# Substitutions in a minibinder against cytochrome c oxidase assembly factor 6 homolog

The target is cytochrome c oxidase assembly factor 6 homolog from jawed vertebrates (Gnathostomata), possibly a single domain of it. The site is a mostly helical surface where aromatic side chains lie among arginines and lysines.

Target sequence: MTAPTAQERKTCWGARDRYWQCLDESNKDSSECRKLRTVFEGSCPQQWINYFDKRRDYLKYKEKMQREGFQPPENVTKL

Starting binder, 75 residues: SPPLSPAEREGQYTFALFVILDPALAELRRKLSPGAAEEGGYQVGQAIVDLSNEGKTVAEIEAVVKEIVRRAINQ

The two are predicted to dock like this:
Amino acid sequence: MTAPTAQERKTCWGARDRYWQCLDESNKDSSECRKLRTVFEGSCPQQWINYFDKRRDYLKYKEKMQREGFQPPENVTKL
Amino acid sequence: SPPLSPAEREGQYTFALFVILDPALAELRRKLSPGAAEEGGYQVGQAIVDLSNEGKTVAEIEAVVKEIVRRAINQ
């Protein structure tokens, strides 16, 4: 697979950022976020879409760990 | 302990790659202008995507990532 041009890369990463921002600001699956997802999917190669979806999950998990001083909580179920 | 399922092994692999990525991106951002850091970050991400699809190990990918970062910083 050939690498995207600098402009294609900027378009893909920008679309990702707008979509991620919508998800961060919304607690619901809004039509706005669905439109932004469609733009993101149209802007990026499939391998990058898959990569960014996994990376967002990782970053949200890491953010939760840092905010909460985290060890995985067996103890949570006992409270 | 039971061996990891294929899904669990894939999750551990993906997690390890992101653990490698984060300090690489941080170093690029710390040492380079915003535009150069963005270019280096893209090159690191592209290497991770390509090499993981080729089945390279975490260690092999880490070595490539460190070299990309070194070259970007030492222009």

All structures and changes in binding are computational predictions, and none has been confirmed by measurement.

Helix 1 of the starting binder lies against target Tyr51, Lys54, Arg55, Tyr58, Tyr61 and Lys62. Helix 2 covers target Arg9, Trp13, Gln47 and Trp48 and also reaches Tyr51. Each candidate carries one substitution in the binder and is compared with the parent sequence, meaning the best design up to that point.

1. Binding is evaluated for G45S, which is predicted to help. Gly45, on binder helix 2, only grazes target Trp48 and Tyr51, whereas serine rests against both. A small polar side chain probably fills space that glycine leaves open, beside two rings that carry polar groups of their own. G45S is carried forward.

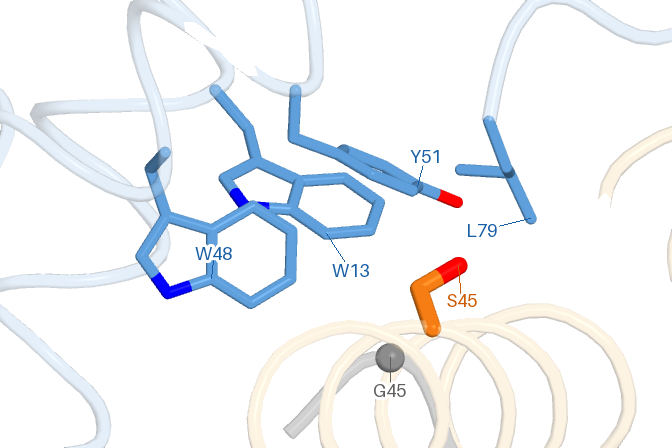
G45S beside target Trp13, Trp48 and Tyr51, with the old side chain in gray, the new one in orange and target residues in blue. The close-ups each come from a single predicted structure, whose polar contacts are dashed; the text follows the consensus of the predictions, so the two can differ.

2. Once S45M is made, the binder is expected to grip the target far more loosely than the parent sequence does. Methionine keeps the contact with target Trp48 but trades Tyr51 for Trp13, and the binder changes position. A nonpolar chain may be a poor replacement for the hydroxyl near Tyr51. Ser45 stays.

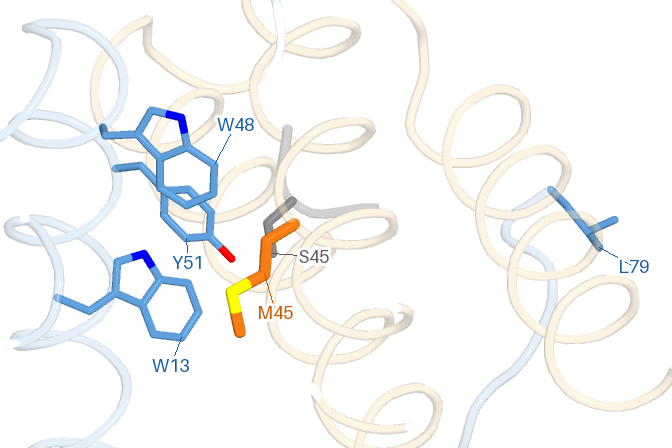
S45M with target Trp13, Trp48 and Tyr51.

3. The L21Y variant loses much of its predicted affinity. Leu21, on binder helix 1, lies against target Arg55, whose side chain offers a hydrocarbon stretch below its charged tip. With tyrosine, the binder cannot be placed reliably, so a poor fit of the rigid ring is only an inference. Leu21 is kept.

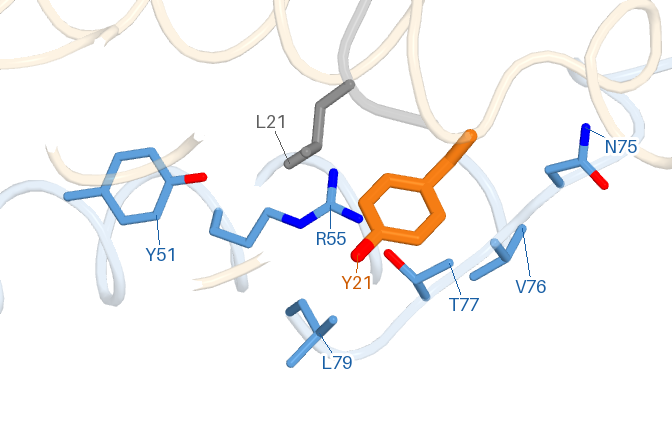
L21Y overlaid on the parent's pose, with target residues including Tyr51 and Arg55.

4. Binding is evaluated for L21Q, which is predicted to hurt it severely. No dependable model of the complex emerges to show what becomes of the contact with target Arg55. Glutamine is close to leucine in size, so this result and the previous one suggest a preference for an aliphatic side chain. The parent sequence is unchanged.

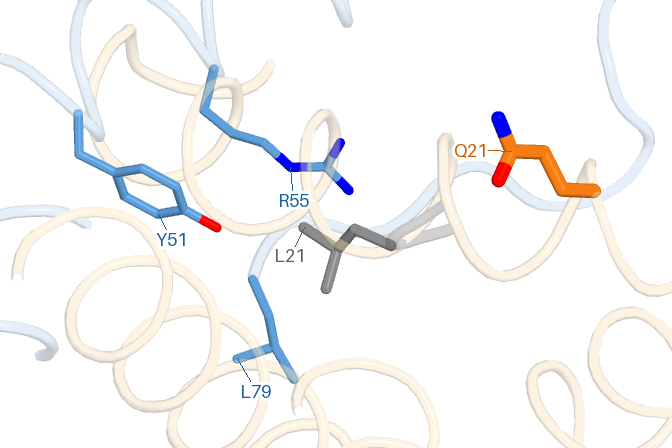
L21Q overlaid on the parent's pose, with target Tyr51, Arg55 and Leu79.

5. With R29E in place, the modelled grip is about as tight as that of the parent sequence. Arg29 on binder helix 1 only brushes target Leu79, and glutamate finds no lasting partner. Although the binder shifts, the tolerated charge reversal suggests that this position contributes little. The substitution is not adopted.

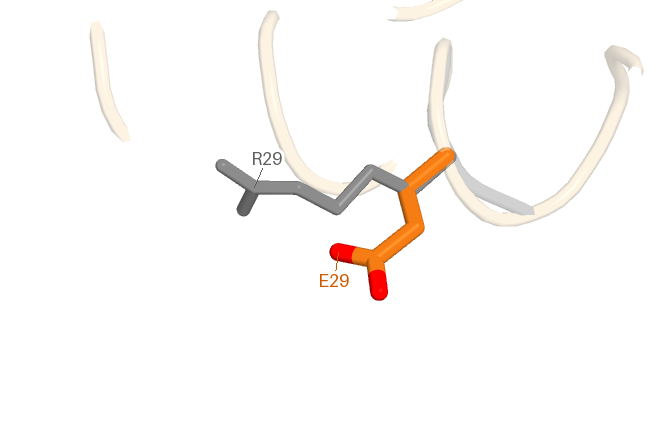
R29E with the parent binder overlaid on the new pose and no target residue near enough to draw.

6. The L25Y variant suffers a large loss of computed affinity. Leu25 on binder helix 1 rests against Leu79, the last residue of the target sequence. Tyrosine may disrupt this pairing of aliphatic side chains, but the variant's placement is too uncertain to show a cause. Leu25 remains.

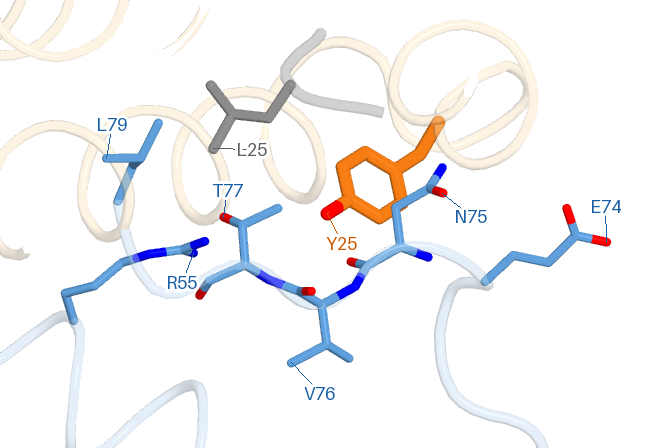
L25Y overlaid on the parent's pose, with target residues including Arg55, Val76 and Leu79.

7. Evaluation of S45F predicts much weaker binding. Serine fits against target Trp48 and Tyr51, while phenylalanine yields no trustworthy arrangement of the two proteins. As with methionine, a wholly hydrophobic side chain seems unsuited to this spot despite its aromatic neighbors. Ser45 is retained.

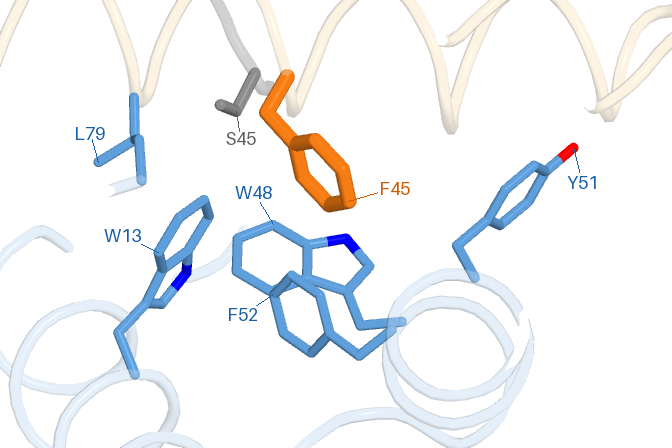
S45F with target Trp13, Trp48, Tyr51 and Phe52.

8. Once F18R is made, the binder is predicted to hold the target far more loosely. Phe18 on binder helix 1 nestles among target Tyr51, Lys54, Arg55 and Tyr58, and the arginine variant has no well-defined binding position. The likely costs are the loss of ring packing and a new positive charge beside two basic residues. Phe18 stays.

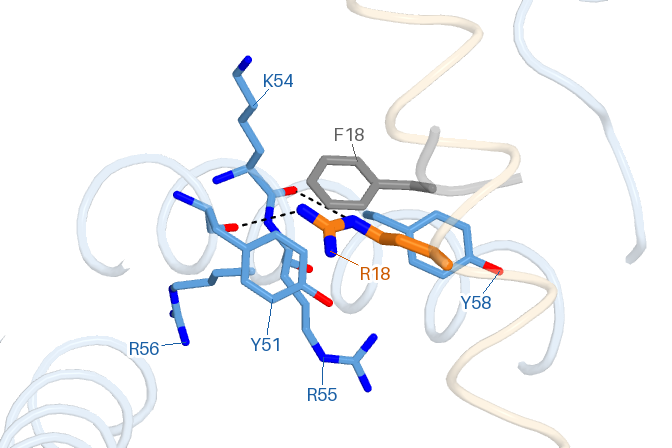
F18R with target Tyr51, Lys54, Arg55 and Tyr58.

9. The Y42F variant keeps about the same predicted affinity. In the parent sequence, Tyr42 on helix 2 lies against target Arg9 and Trp13. Phenylalanine retains both and adds Pro4 and Trp48 as the binder shifts. The added contacts bring no net benefit, and the hydroxyl appears dispensable. Tyr42 is kept.

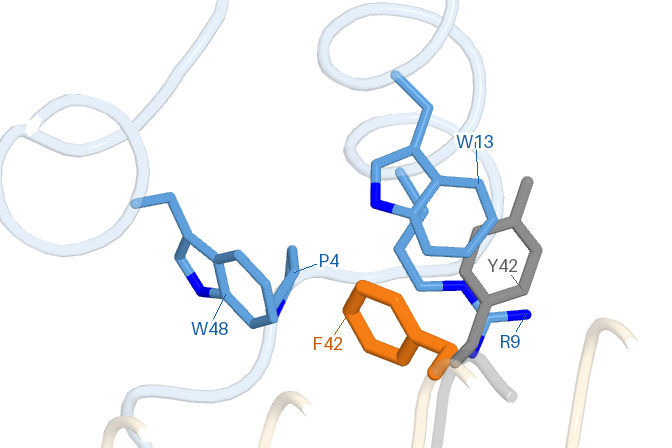
Y42F with target Pro4, Arg9, Trp13 and Trp48.

10. Binding is evaluated for F15Y, which is predicted neither to help nor to hurt. Either ring at this position on binder helix 1 sits against target Tyr58 and Tyr61. The added hydroxyl gains no hydrogen bond to the target, so the shared aromatic ring probably does the work. Phe15 remains.

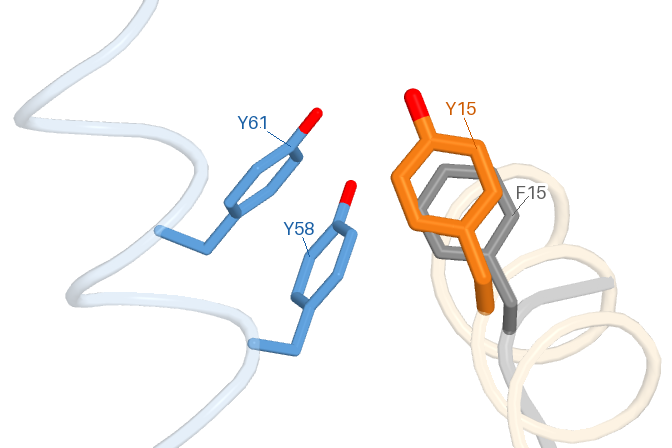
F15Y with target Tyr58 and Tyr61.

11. After A26T, the expected grip roughly matches that of the parent sequence. Neither alanine nor threonine at this helix 1 position makes a persistent contact with the target, which is consistent with the neutral result. The candidate is set aside.

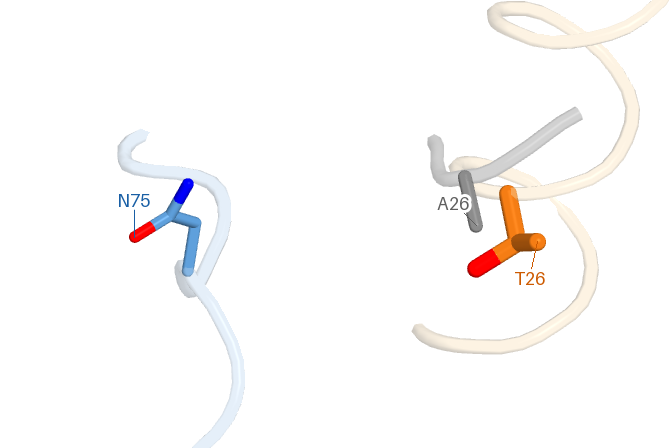
A26T with target Asn75.

12. The V49I variant gains predicted affinity. Valine and isoleucine on binder helix 2 touch the same target residues, Gln47, Trp48 and Tyr51. Isoleucine preserves the branched, hydrophobic shape and adds one carbon, which plausibly fills the space against the rings more completely. V49I joins G45S in the parent sequence.

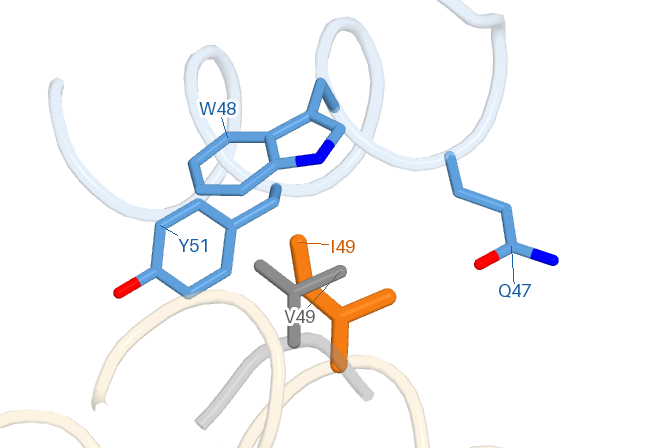
V49I with target Gln47, Trp48 and Tyr51.

13. Evaluation of D22L shows a steep fall in computed binding. Asp22 on binder helix 1 forms salt bridges with target Arg55 and Lys62 and a hydrogen bond to Tyr58. Leucine exchanges these for packing against target Tyr58 and Leu59, while binder Leu21 gains contact with target Tyr51. The new packing apparently cannot compensate for the lost polar network, and Asp22 is retained.

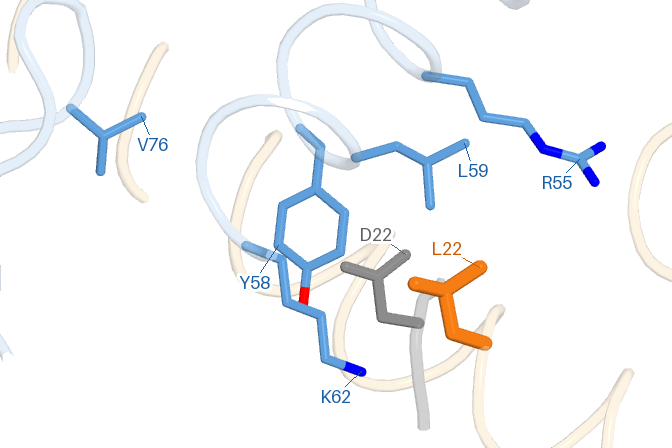
D22L with target Arg55, Tyr58, Leu59 and Lys62.

14. Once E10I is made, the modelled grip is far looser than that of the parent sequence. Glu10 on binder helix 1 forms a salt bridge with target Lys54. Isoleucine has no stable contact with the target, and the binder moves, suggesting that the charge pair helps position the helix. Glu10 stays.

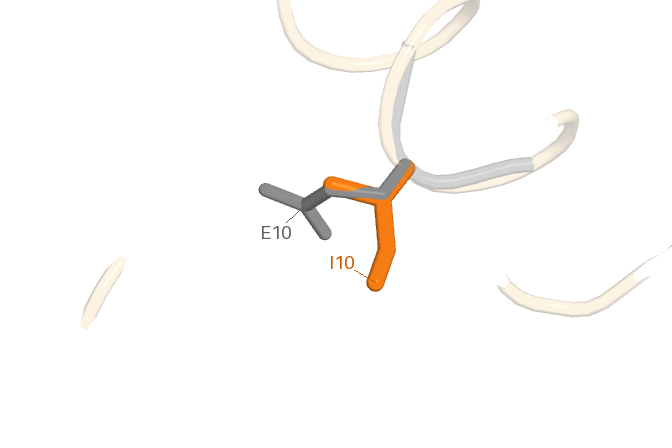
E10I with the parent binder overlaid on the new pose and no target residue within drawing range.

15. The Q46V variant loses a large part of its predicted affinity. Gln46 on binder helix 2 both lies against target Trp48 and hydrogen-bonds to it. The shorter, nonpolar valine side chain cannot make that bond, which may explain the loss, although the variant gives no reliable complex to inspect. Gln46 is kept.

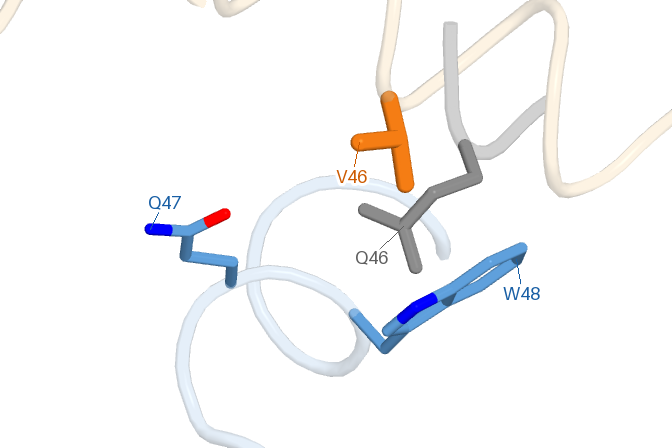
Q46V overlaid on the parent's pose, with target Gln47 and Trp48.

16. Binding is evaluated for F18Y, which is predicted to hurt it greatly. Tyrosine preserves the packing against target Tyr51, Lys54, Arg55 and Tyr58 and adds a hydrogen bond to the backbone of Tyr51. The contacts therefore do not explain the loss. One possibility is that burying the hydroxyl costs more than the bond returns. Phe18 remains.

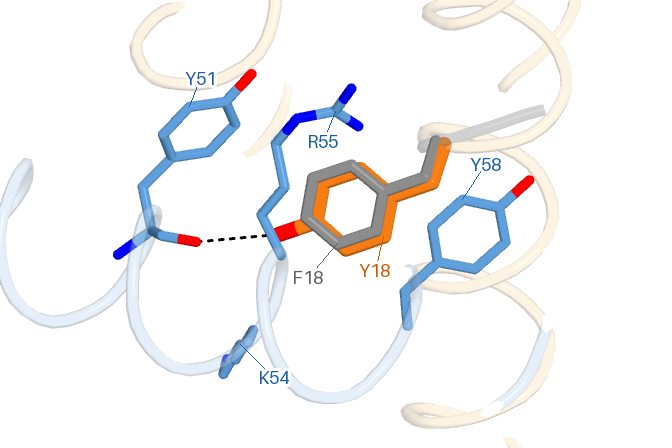
F18Y with target Tyr51, Lys54, Arg55 and Tyr58.

17. With G11R in place, the binder is expected to grip more tightly than the parent sequence does. Gly11 on helix 1 has no consistent target contact, and arginine only skims target Tyr61, but binder Val19 now rests against target Tyr58. The benefit may be indirect, since arginine favors a helix much more than glycine does. G11R is carried forward.

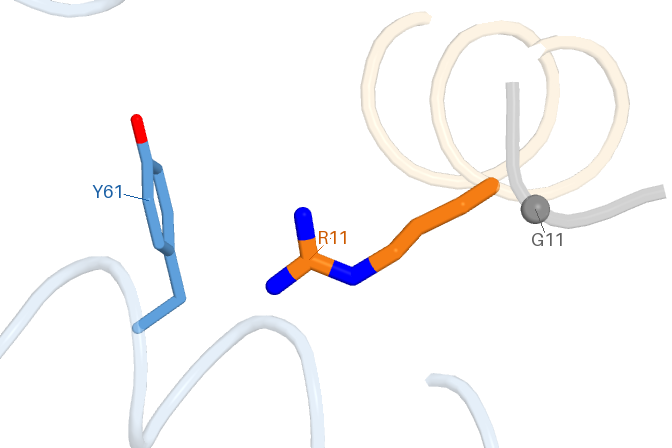
G11R with target Tyr61.

18. The S45R variant roughly maintains its computed affinity. In the current parent sequence, Ser45 touches target Trp48 and Tyr51 and hydrogen-bonds to the latter. Arginine contacts both rings and reaches Trp13, but that hydrogen bond is lost, as is the one from binder Asp22 to target Tyr58. Tolerance of so long a side chain argues that size alone does not account for the methionine and phenylalanine results. Ser45 stays.

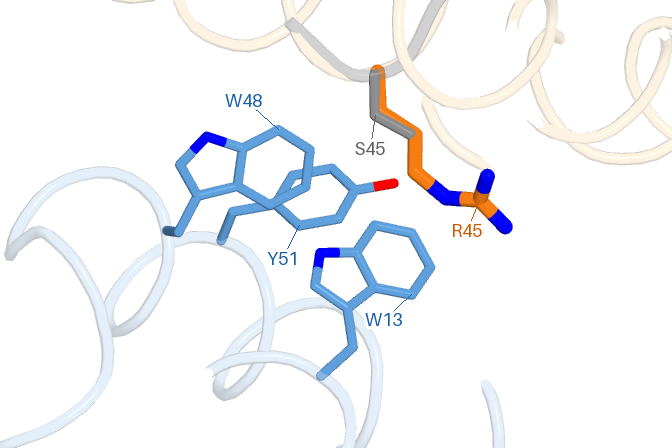
S45R with target Trp13, Trp48 and Tyr51.

19. Y42F is evaluated again, now alongside V49I and G11R, and neither helps nor hurts predicted binding. Here tyrosine and phenylalanine both lie against target Pro4, Arg9, Trp13 and Trp48. Neutral results in two backgrounds support the view that the hydroxyl adds little. Tyr42 is retained.

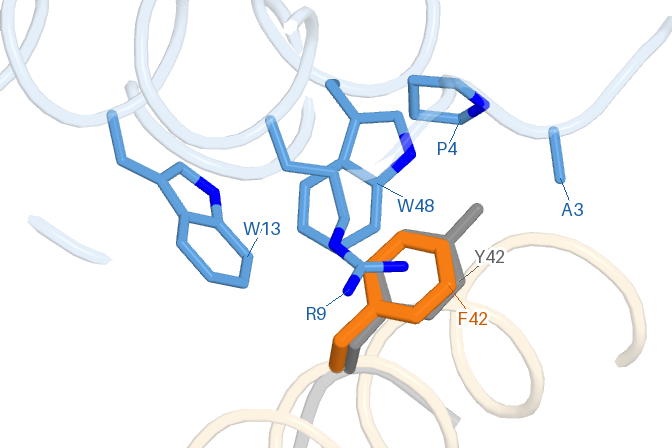
Y42F with target Ala3, Pro4, Arg9, Trp13 and Trp48.

The best design in the series is candidate 17, which combines G11R, G45S and V49I. It ranks far above the starting binder in predicted binding, and its interface is modelled with confidence.

Final binder sequence: SPPLSPAERERQYTFALFVILDPALAELRRKLSPGAAEEGGYQVSQAIIDLSNEGKTVAEIEAVVKEIVRRAINQ

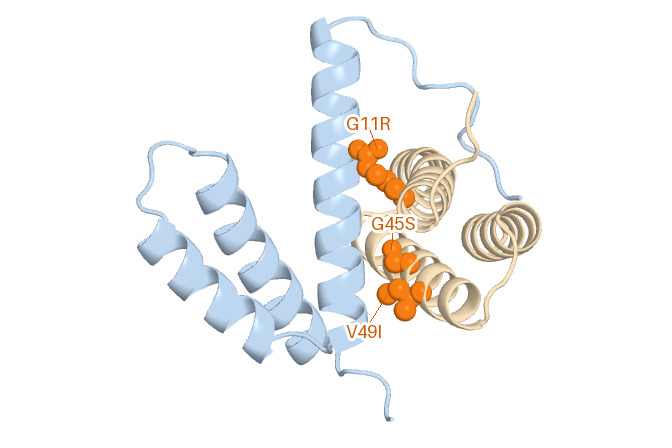
The whole final complex, with the target in pale blue, the binder in pale orange and the side chains changed by G11R, G45S and V49I as orange spheres.

On binder helix 1, the predictions favor nonpolar packing supported by acidic residues. Phe18 sits among target Tyr51, Lys54, Arg55 and Tyr58, with leucines at binder positions 21 and 25, Val19 against target Tyr58, and either phenylalanine or tyrosine at position 15. Binder Asp22 pairs with target Arg55 and Lys62. Glutamate is also preferred to isoleucine at position 10, although its salt bridge is not among the final design's contacts. Arginine does better than glycine at position 11, while positions 26 and 29 are indifferent to the substitutions tried.

On binder helix 2, the predictions favor close coverage of target Trp13, Trp48 and Tyr51. This comes from an aromatic ring at position 42, a polar side chain at 45 (serine, with arginine about equal), a hydrogen-bonding glutamine at 46 and isoleucine at 49. Binder Glu38 touches target Trp13 and binder Glu39 pairs with target Arg9, but neither is tested by substitution.

The changes to avoid, on these predictions, are replacing binder Glu10, Asp22, Ser45 or Gln46 with hydrophobic residues and introducing polar or charged groups at positions 18, 21 or 25. Extra contacts alone do not ensure better predicted binding. The gains here come from replacing two glycines and slightly enlarging a side chain that already suits its surroundings.